The target is a glutaredoxin family protein. Its binding site is made of several loops and the helices beside them, and mixes hydrophobic side chains with exposed backbone and charged groups.

Target sequence: MKERMETTKVPGENKKHRVLMYAISTCPWCKKAKKFLIDNNIEYEYIDIDLCDEEDQQKIRKDILMRGRQLIYPMIIIDEKIYSNPHEDELMAALES

Starting minibinder, 85 residues: SKKKLKKLRRRLLRERAYKIGREEGDRLKAGDPDAPEDAKEKAEELLEEAPDDIAVSNFAQHVVERIEDQLPEDLKEQGEDIANQ

Predicted structure:
């Protein structure tokens, strides 16, 4: 049986990309990124890793490290490309491409 | 107990994040040219002491990596948010 981690899905009219955010629920940079995506009508999903149990946190940490990234949140995966705490213009450019 | 001691240590480390945010944020607002490097040094120490605290480590990593891009009030808010968890 394959294990699947639950995400919180946020609706948005723009469904052009598959967007996943690894976040920390109290992190202000993560809150700003979530607000940015909502304000721009982007459909996305997220996981607040600080609210996950230890097993799920380790799975997420392993996924990020296997992608060759440092652990700095928010981590935003757009389709297959990972962005570590992107600036808003970088994020918008990725979402428009 | 070990659980009580771990909780106290976690709280003290979060208080250090609060102090970095507040004090270095005030210095940045005042235009102190030494504040960016001082904040980085304190954040590097915090990273060494709190590798398993995701919130504290993320705050410290942001200071080390992005302090030159931080607005002083954002840095202060970030430290306060972590301390109130």
């Amino acid at each position: 049986m394959k294990e699947r981690m639950e995400t919180t899905k946020v609706p948005g009219e723009n469904k052009k990309h598959r967007v996943l955010m690894y976040a920390i629920s109290t992190c202000p940079w993560c809150k700003k990124a979530k607000k940015f995506l909502i304000d721009n009508n982007i459909e996305y999903e997220y996981i607040d890793i600080d609210l996950c149990d230890e097993e799920d946190q380790q799975k997420i940490r392993k996924d990020i490290l296997m992608r060759g990234r440092q652990l700095i949140y928010p981590m935003i995966i757009i389709d297959e490309k990972i962005y570590s705490n992107p600036h808003e213009d970088e994020l918008m450019a990725a979402l428009e491409s | 107990s070990k659980k009580k001691l771990k909780k106290l240590r976690r709280r003290l480390l979060r208080e250090r994040a609060y102090k970095i945010g507040r004090e270095e944020g005030d210095r940045l607002k005042a235009g102190d040219p030494d504040a960016p490097e001082d904040a980085k040094e304190k954040a590097e120490e915090l990273l060494e002491e709190a590798p398993d605290d995701i919130a504290v480590s993320n705050f410290a990593q942001h200071v080390v990596e992005r302090i030159e891009d931080q607005l002083p009030e954002d840095l202060k808010e970030q430290g306060e948010d972590i301390a109130n968890q």

All structures and outcomes here are computed, and none comes from a measurement.

At the start, the binder's third helix lies against target I24, I72 and Y73, its fourth meets target P28, K31 and K32, and both touch target W29. Each candidate is a mutation of the incumbent, the best binder so far, and is compared with it.

Q: What does R66->H, in the binder's third helix, do?

A: Predicted affinity is about the same, and the incumbent stays. Arginine hydrogen bonds to the backbone of target S84 and N85, while the shorter histidine only brushes target I72 and N85. Those bonds therefore seem to contribute little.

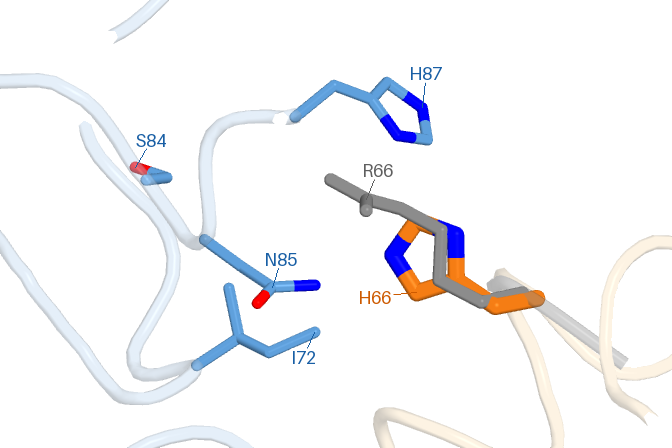
R66->H near target I72, S84 and N85, with the old side chain in gray, the new one in orange and target residues in blue. Each close-up shows one of several predicted models, with close polar atoms joined by dashes; the description keeps to bonds found in a majority of the models.

Q: How does H62->F, a turn earlier on that helix, fare?

A: It is far inferior by the score and is dropped. Histidine rests against target W29, I72 and N85, and hydrogen bonds to N85 and the Y73 backbone. With phenylalanine, the binder cannot be placed reliably. The new ring lacks histidine's polar nitrogens, which may matter, but no dependable contacts show the cause.

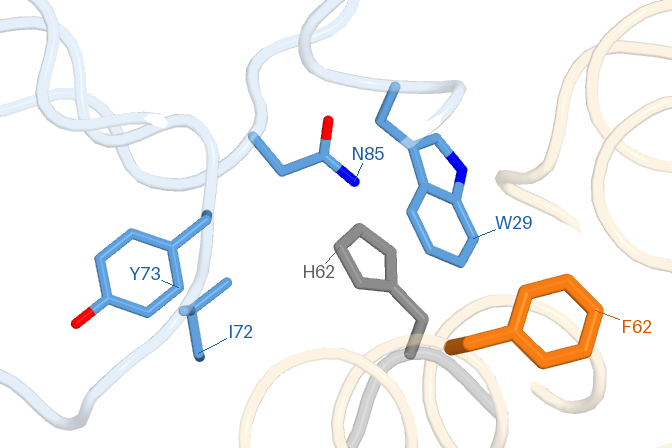
H62->F among target W29, I72, Y73 and N85.

Q: What follows from reversing a third-helix charge with E65->K?

A: Predicted affinity is lower, so E65 stays. Glutamate lies against target I72, and the lysine candidate has no trustworthy bound arrangement. Charge may play a part, although a contact with isoleucine does not explain why.

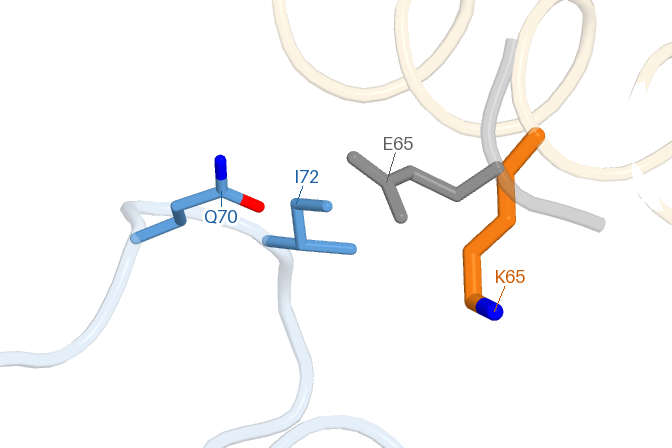
E65->K beside target Q70 and I72.

Q: What happens with Q85->R, at the binder's C-terminus?

A: The candidate is roughly level with the incumbent and is not adopted. Glutamine's packing against target T26 gives way to glancing contacts with target S25, T26, D50 and L51. Arginine could pair with the acidic D50, but no salt bridge appears.

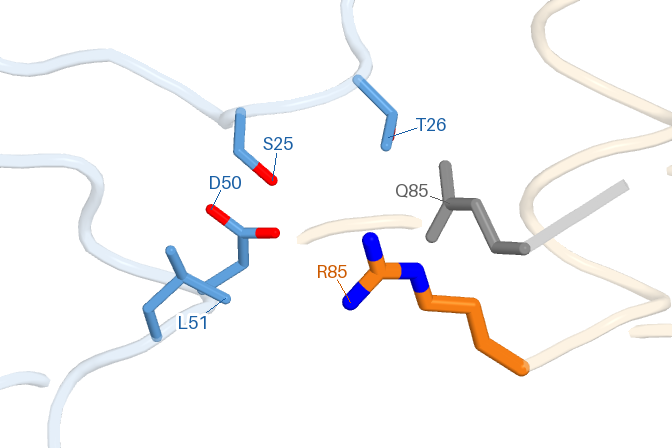
Q85->R with target S25, T26, D50 and L51.

Q: How does N58->F, in the third helix, compare?

A: Predicted affinity is much lower, and N58 is retained. Asparagine fits against target I24 and Y73 and hydrogen bonds to the Y73 backbone. Phenylalanine yields no convincing complex, plausibly because its ring is too bulky for the space and cannot replace that bond.

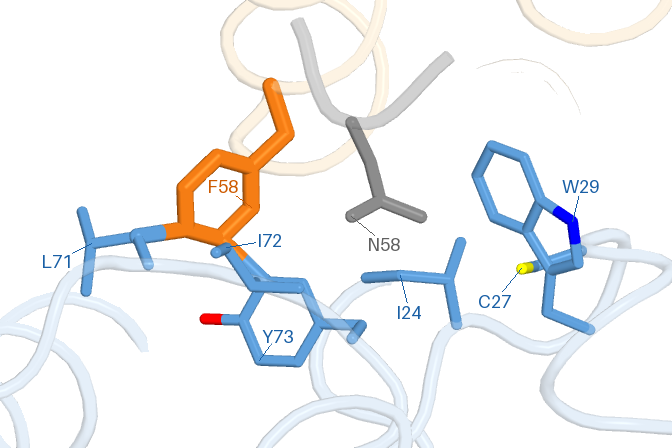
N58->F near target I24, I72 and Y73.

Q: What is the effect of Q78->W, in the fourth helix?

A: Predicted affinity is higher, and this candidate becomes the incumbent. Glutamine contacts target P28 and W29. Tryptophan keeps both, adds target C27 and hydrogen bonds to the backbone of target T26. Its broad ring and NH donor appear well suited to a nonpolar patch edged by exposed backbone.

Elsewhere, binder D69 now packs against target W29, binder Q70 hydrogen bonds to that same residue, and binder D81 meets target T26. Binder Q61 loses its hydrogen bond to target Q70.

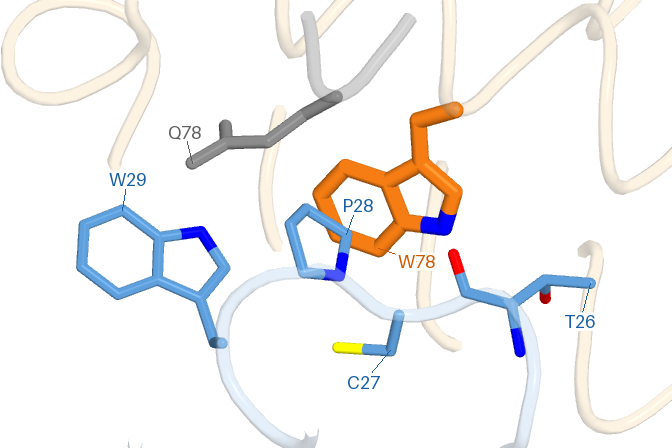
Q78->W with target T26, C27, P28 and W29.

Q: What does W78->S do at the same position?

A: By the score it is far inferior, and W78 stays. No reliable binding geometry emerges. Serine can form hydrogen bonds, but is probably too small to cover target C27, P28 and W29 or reach the T26 backbone as tryptophan does.

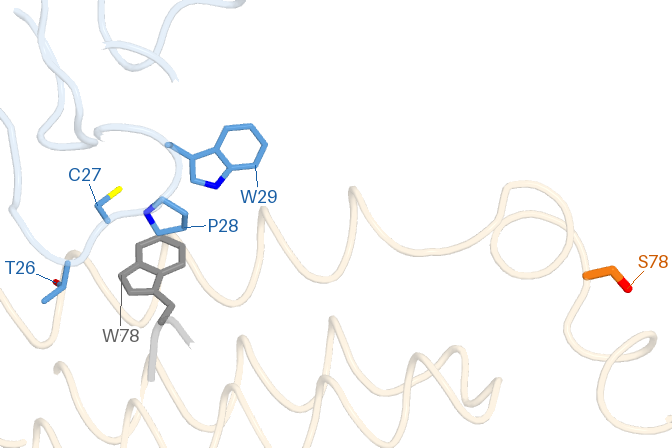
W78->S laid onto the earlier design's pose, beside target T26, C27, P28 and W29.

Q: And W78->M?

A: Methionine gives lower predicted affinity and is not kept. It still covers target C27, P28 and W29, but its side chain cannot donate the hydrogen bond to the T26 backbone. Nearby, binder D69 and D81 lose their packing against target W29 and T26 respectively, while gains include binder R66 bonding to the backbone of target S84. Hydrophobic coverage seems to supply only part of what tryptophan offers.

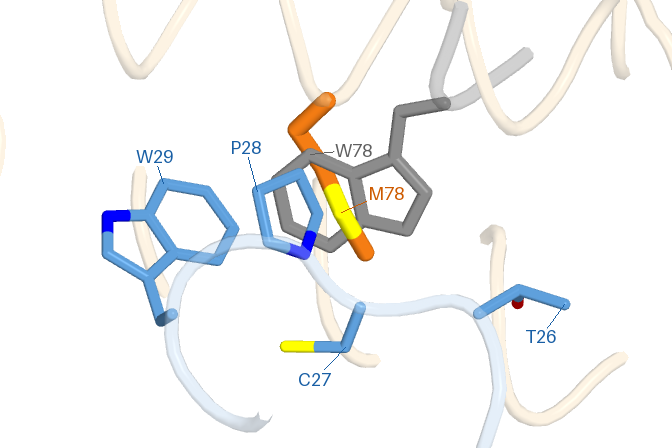
W78->M against target T26, C27, P28 and W29.

Q: With W78 in place, how does H62->Y fare in the third helix?

A: Predicted affinity is essentially unchanged, and histidine stays. Tyrosine keeps the contact with target W29 but gives up target I72 and the bond to the Y73 backbone. Binder N58 also loses its hold on target Y73, and binder I54 leaves target I49. The contacts do not explain why these losses are tolerated. Tyrosine shares histidine's combination of ring and polar group, which might help.

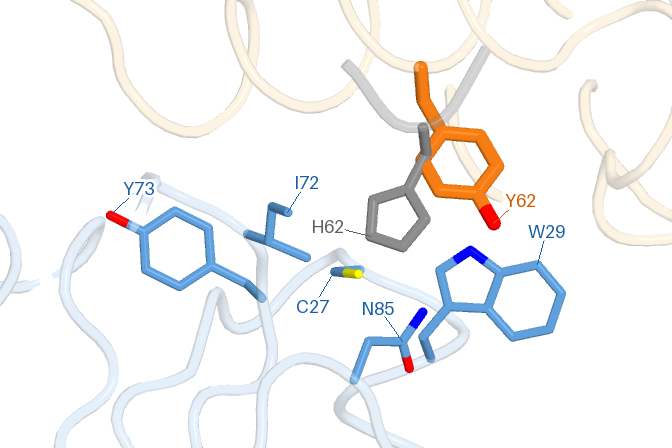
H62->Y near target W29, I72 and Y73.

Q: What comes of I54->P, near the start of the third helix?

A: The candidate is superior by the score and becomes the incumbent, carrying W78 along. Proline touches target I49, D50 and Q57, just as isoleucine does in the previous incumbent, so new partners do not account for the gain. Proline is often comfortable in a helix's first turn, and its rigid ring may steady this end of the interface.

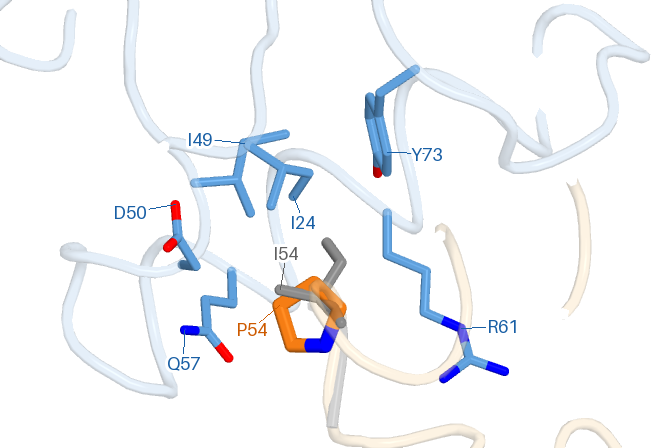
I54->P with target I49, D50 and Q57.

Q: What does R66->F do, farther along that helix?

A: Predicted affinity is lower, and arginine remains. By now R66 only grazes target N85, and phenylalanine finds no lasting partner. So small a contact change explains little, though leaving a hydrophobic ring exposed may be unfavorable.

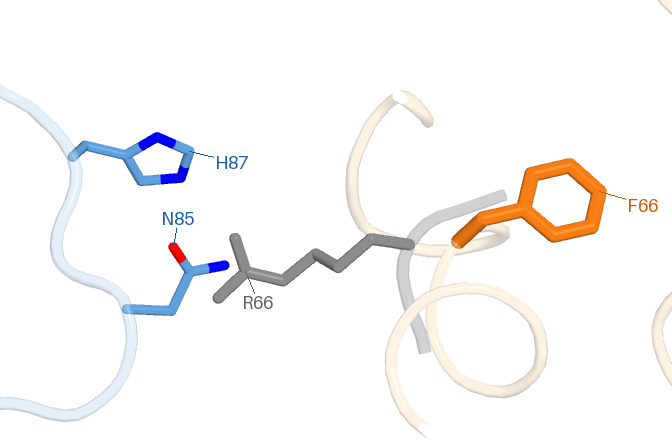
R66->F near target N85 and H87.

Q: How does the third-helix mutation H62->I compare?

A: It is far inferior by the score and is discarded. Isoleucine retains target W29 but loses target I72 and the Y73 backbone bond. Binder N58 also loses its bond to that backbone, and binder Q61 comes off target I72, although binder W78 and I82 gain packing against target T26. Tyrosine tolerates losing the same backbone bonds, so the lack of a flat, polar ring may be the more relevant difference.

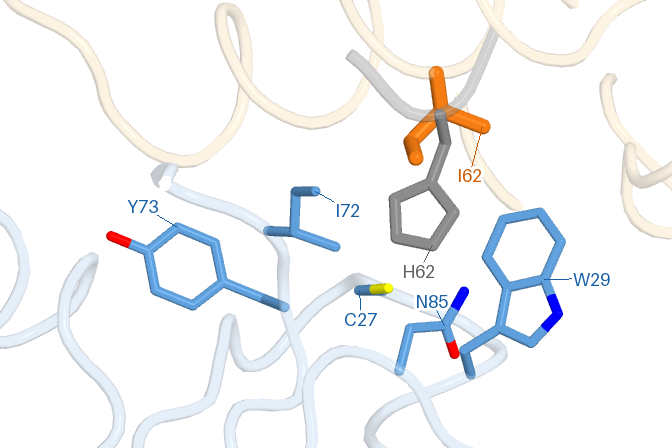
H62->I among target W29, I72 and Y73.

Q: What about P51->E, in the loop before the third helix?

A: The score is about even, leaving the incumbent in place. Proline's backbone hydrogen bonds to target R61, whereas glutamate lies against that arginine and forms a salt bridge. One polar link seems to replace another of similar worth, perhaps because water weakens charge pairs at an interface's edge.

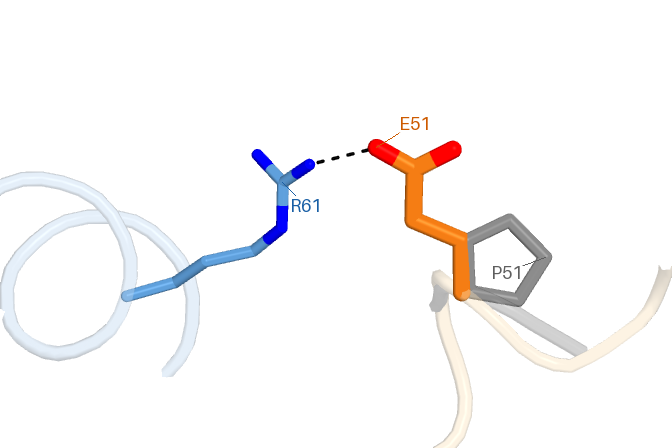
P51->E beside target R61.

Q: Back in the third helix, what does H62->L give?

A: Predicted affinity is lower, so H62 is kept. Like isoleucine, leucine holds target W29 while losing target I72, and binder positions 58 and 62 both stop bonding to the target Y73 backbone. Binder Q61 again leaves target I72, while binder R66 gains target W29 and binder I82 gains target T26. Leucine's greater ease in helices might explain why it costs less than isoleucine.

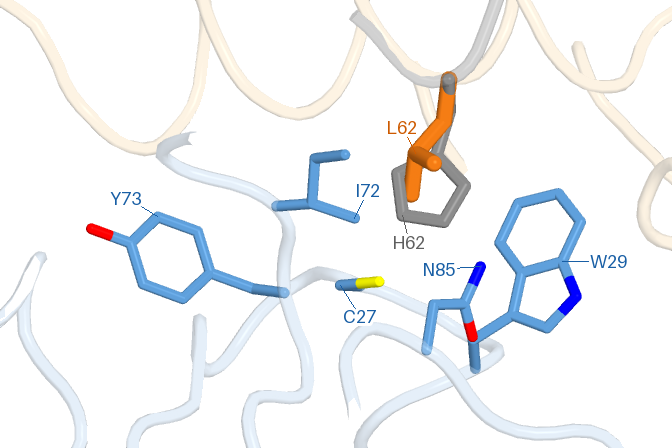
H62->L with target W29, I72 and Y73.

Q: How does A55->Y, early in the third helix, turn out?

A: This candidate is inferior by the score and is set aside. Alanine makes only light contact with target I24, T26 and D50. Tyrosine packs against I24 and D50 and hydrogen bonds to D50, and new bonds to target R61 and Q70 appear elsewhere. However, binder P54 loses target I49 and Q57, and binder D81 loses target T26. The large ring may win its contacts by displacing its neighbors.

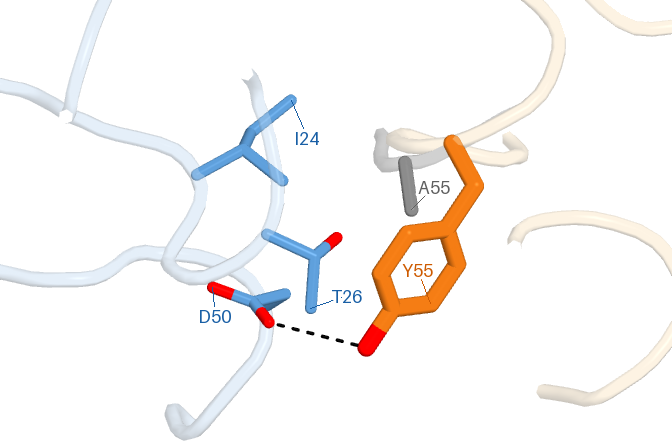
A55->Y near target I24, T26 and D50.

Q: What is the result of H62->R, in the same helix?

A: Predicted affinity is far lower, and the incumbent stands. Histidine's contacts with target W29, I72 and Y73 give way to an uncertain placement of the whole binder. A long, charged side chain probably fits poorly among these largely hydrophobic residues.

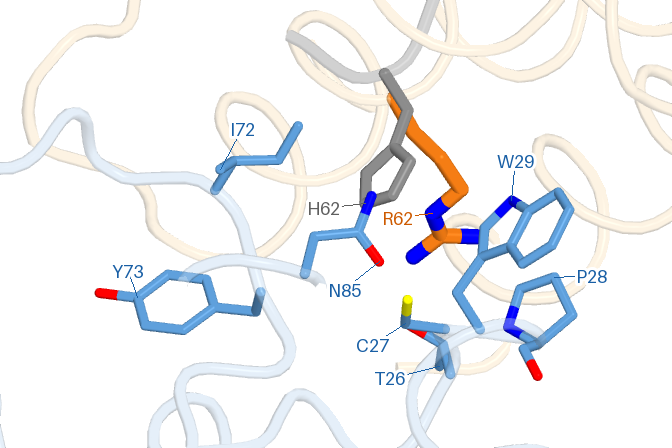
H62->R laid onto the earlier design's pose, with target W29, I72, Y73 and N85.

Q: What does R66->L do, a turn farther on?

A: By the score it is far inferior, and it is not adopted. Arginine's faint contact with target N85 disappears, and leucine makes no stable contact of its own. As with phenylalanine, an exposed hydrophobic group may be the trouble, but the contacts do not explain the size of the drop.

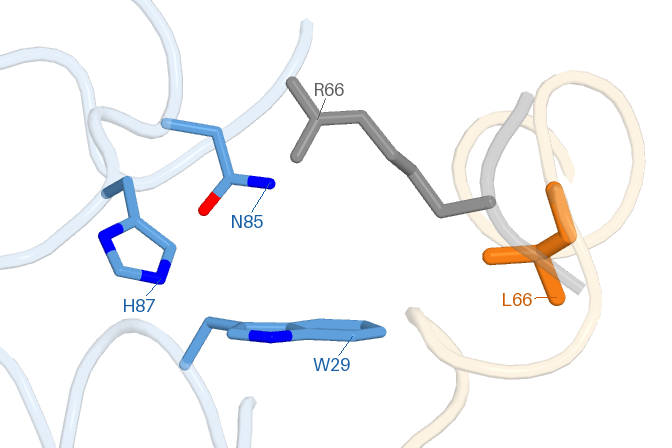
R66->L near target W29, N85 and H87.

The best design overall carries Q78->W and I54->P. Its predicted affinity is far higher than that of the start, and its interface is modelled with confidence.

Final sequence: SKKKLKKLRRRLLRERAYKIGREEGDRLKAGDPDAPEDAKEKAEELLEEAPDDPAVSNFAQHVVERIEDQLPEDLKEWGEDIANQ

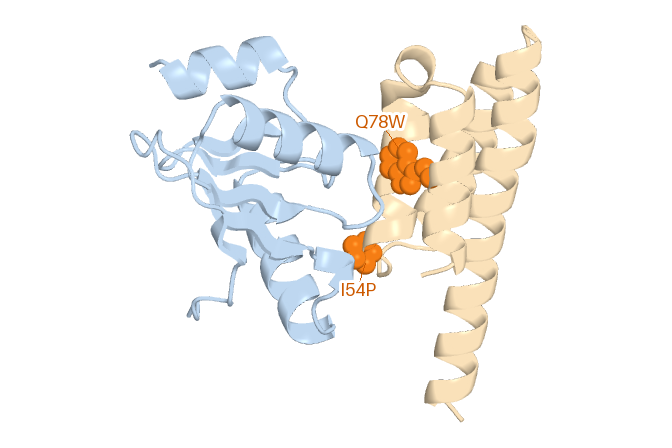
The whole final complex, with the target in pale blue, the binder in pale orange and the side chains from I54->P and Q78->W as orange spheres.

The predictions favor a binder that covers target C27, P28 and W29 with a large ring while hydrogen bonding to the T26 backbone. Tryptophan at binder position 78 does both, with binder D69 and Q70 also contacting target W29. Proline is favored over isoleucine at binder position 54, facing target I49, D50 and Q57.

At the center, the predictions favor keeping binder N58 and H62, which combine packing with hydrogen bonds to the target Y73 backbone. Position 62 appears to want a polar aromatic side chain, since tyrosine is the only replacement tried that holds level. Binder position 66 seems best left polar, while the mutations tried in the loops at 51 and 85 make little difference.

In the binder, the predictions argue against serine or methionine at 78, bulky rings at 55 and 58, purely hydrophobic residues or arginine at 62, lysine at 65, and hydrophobic residues at 66.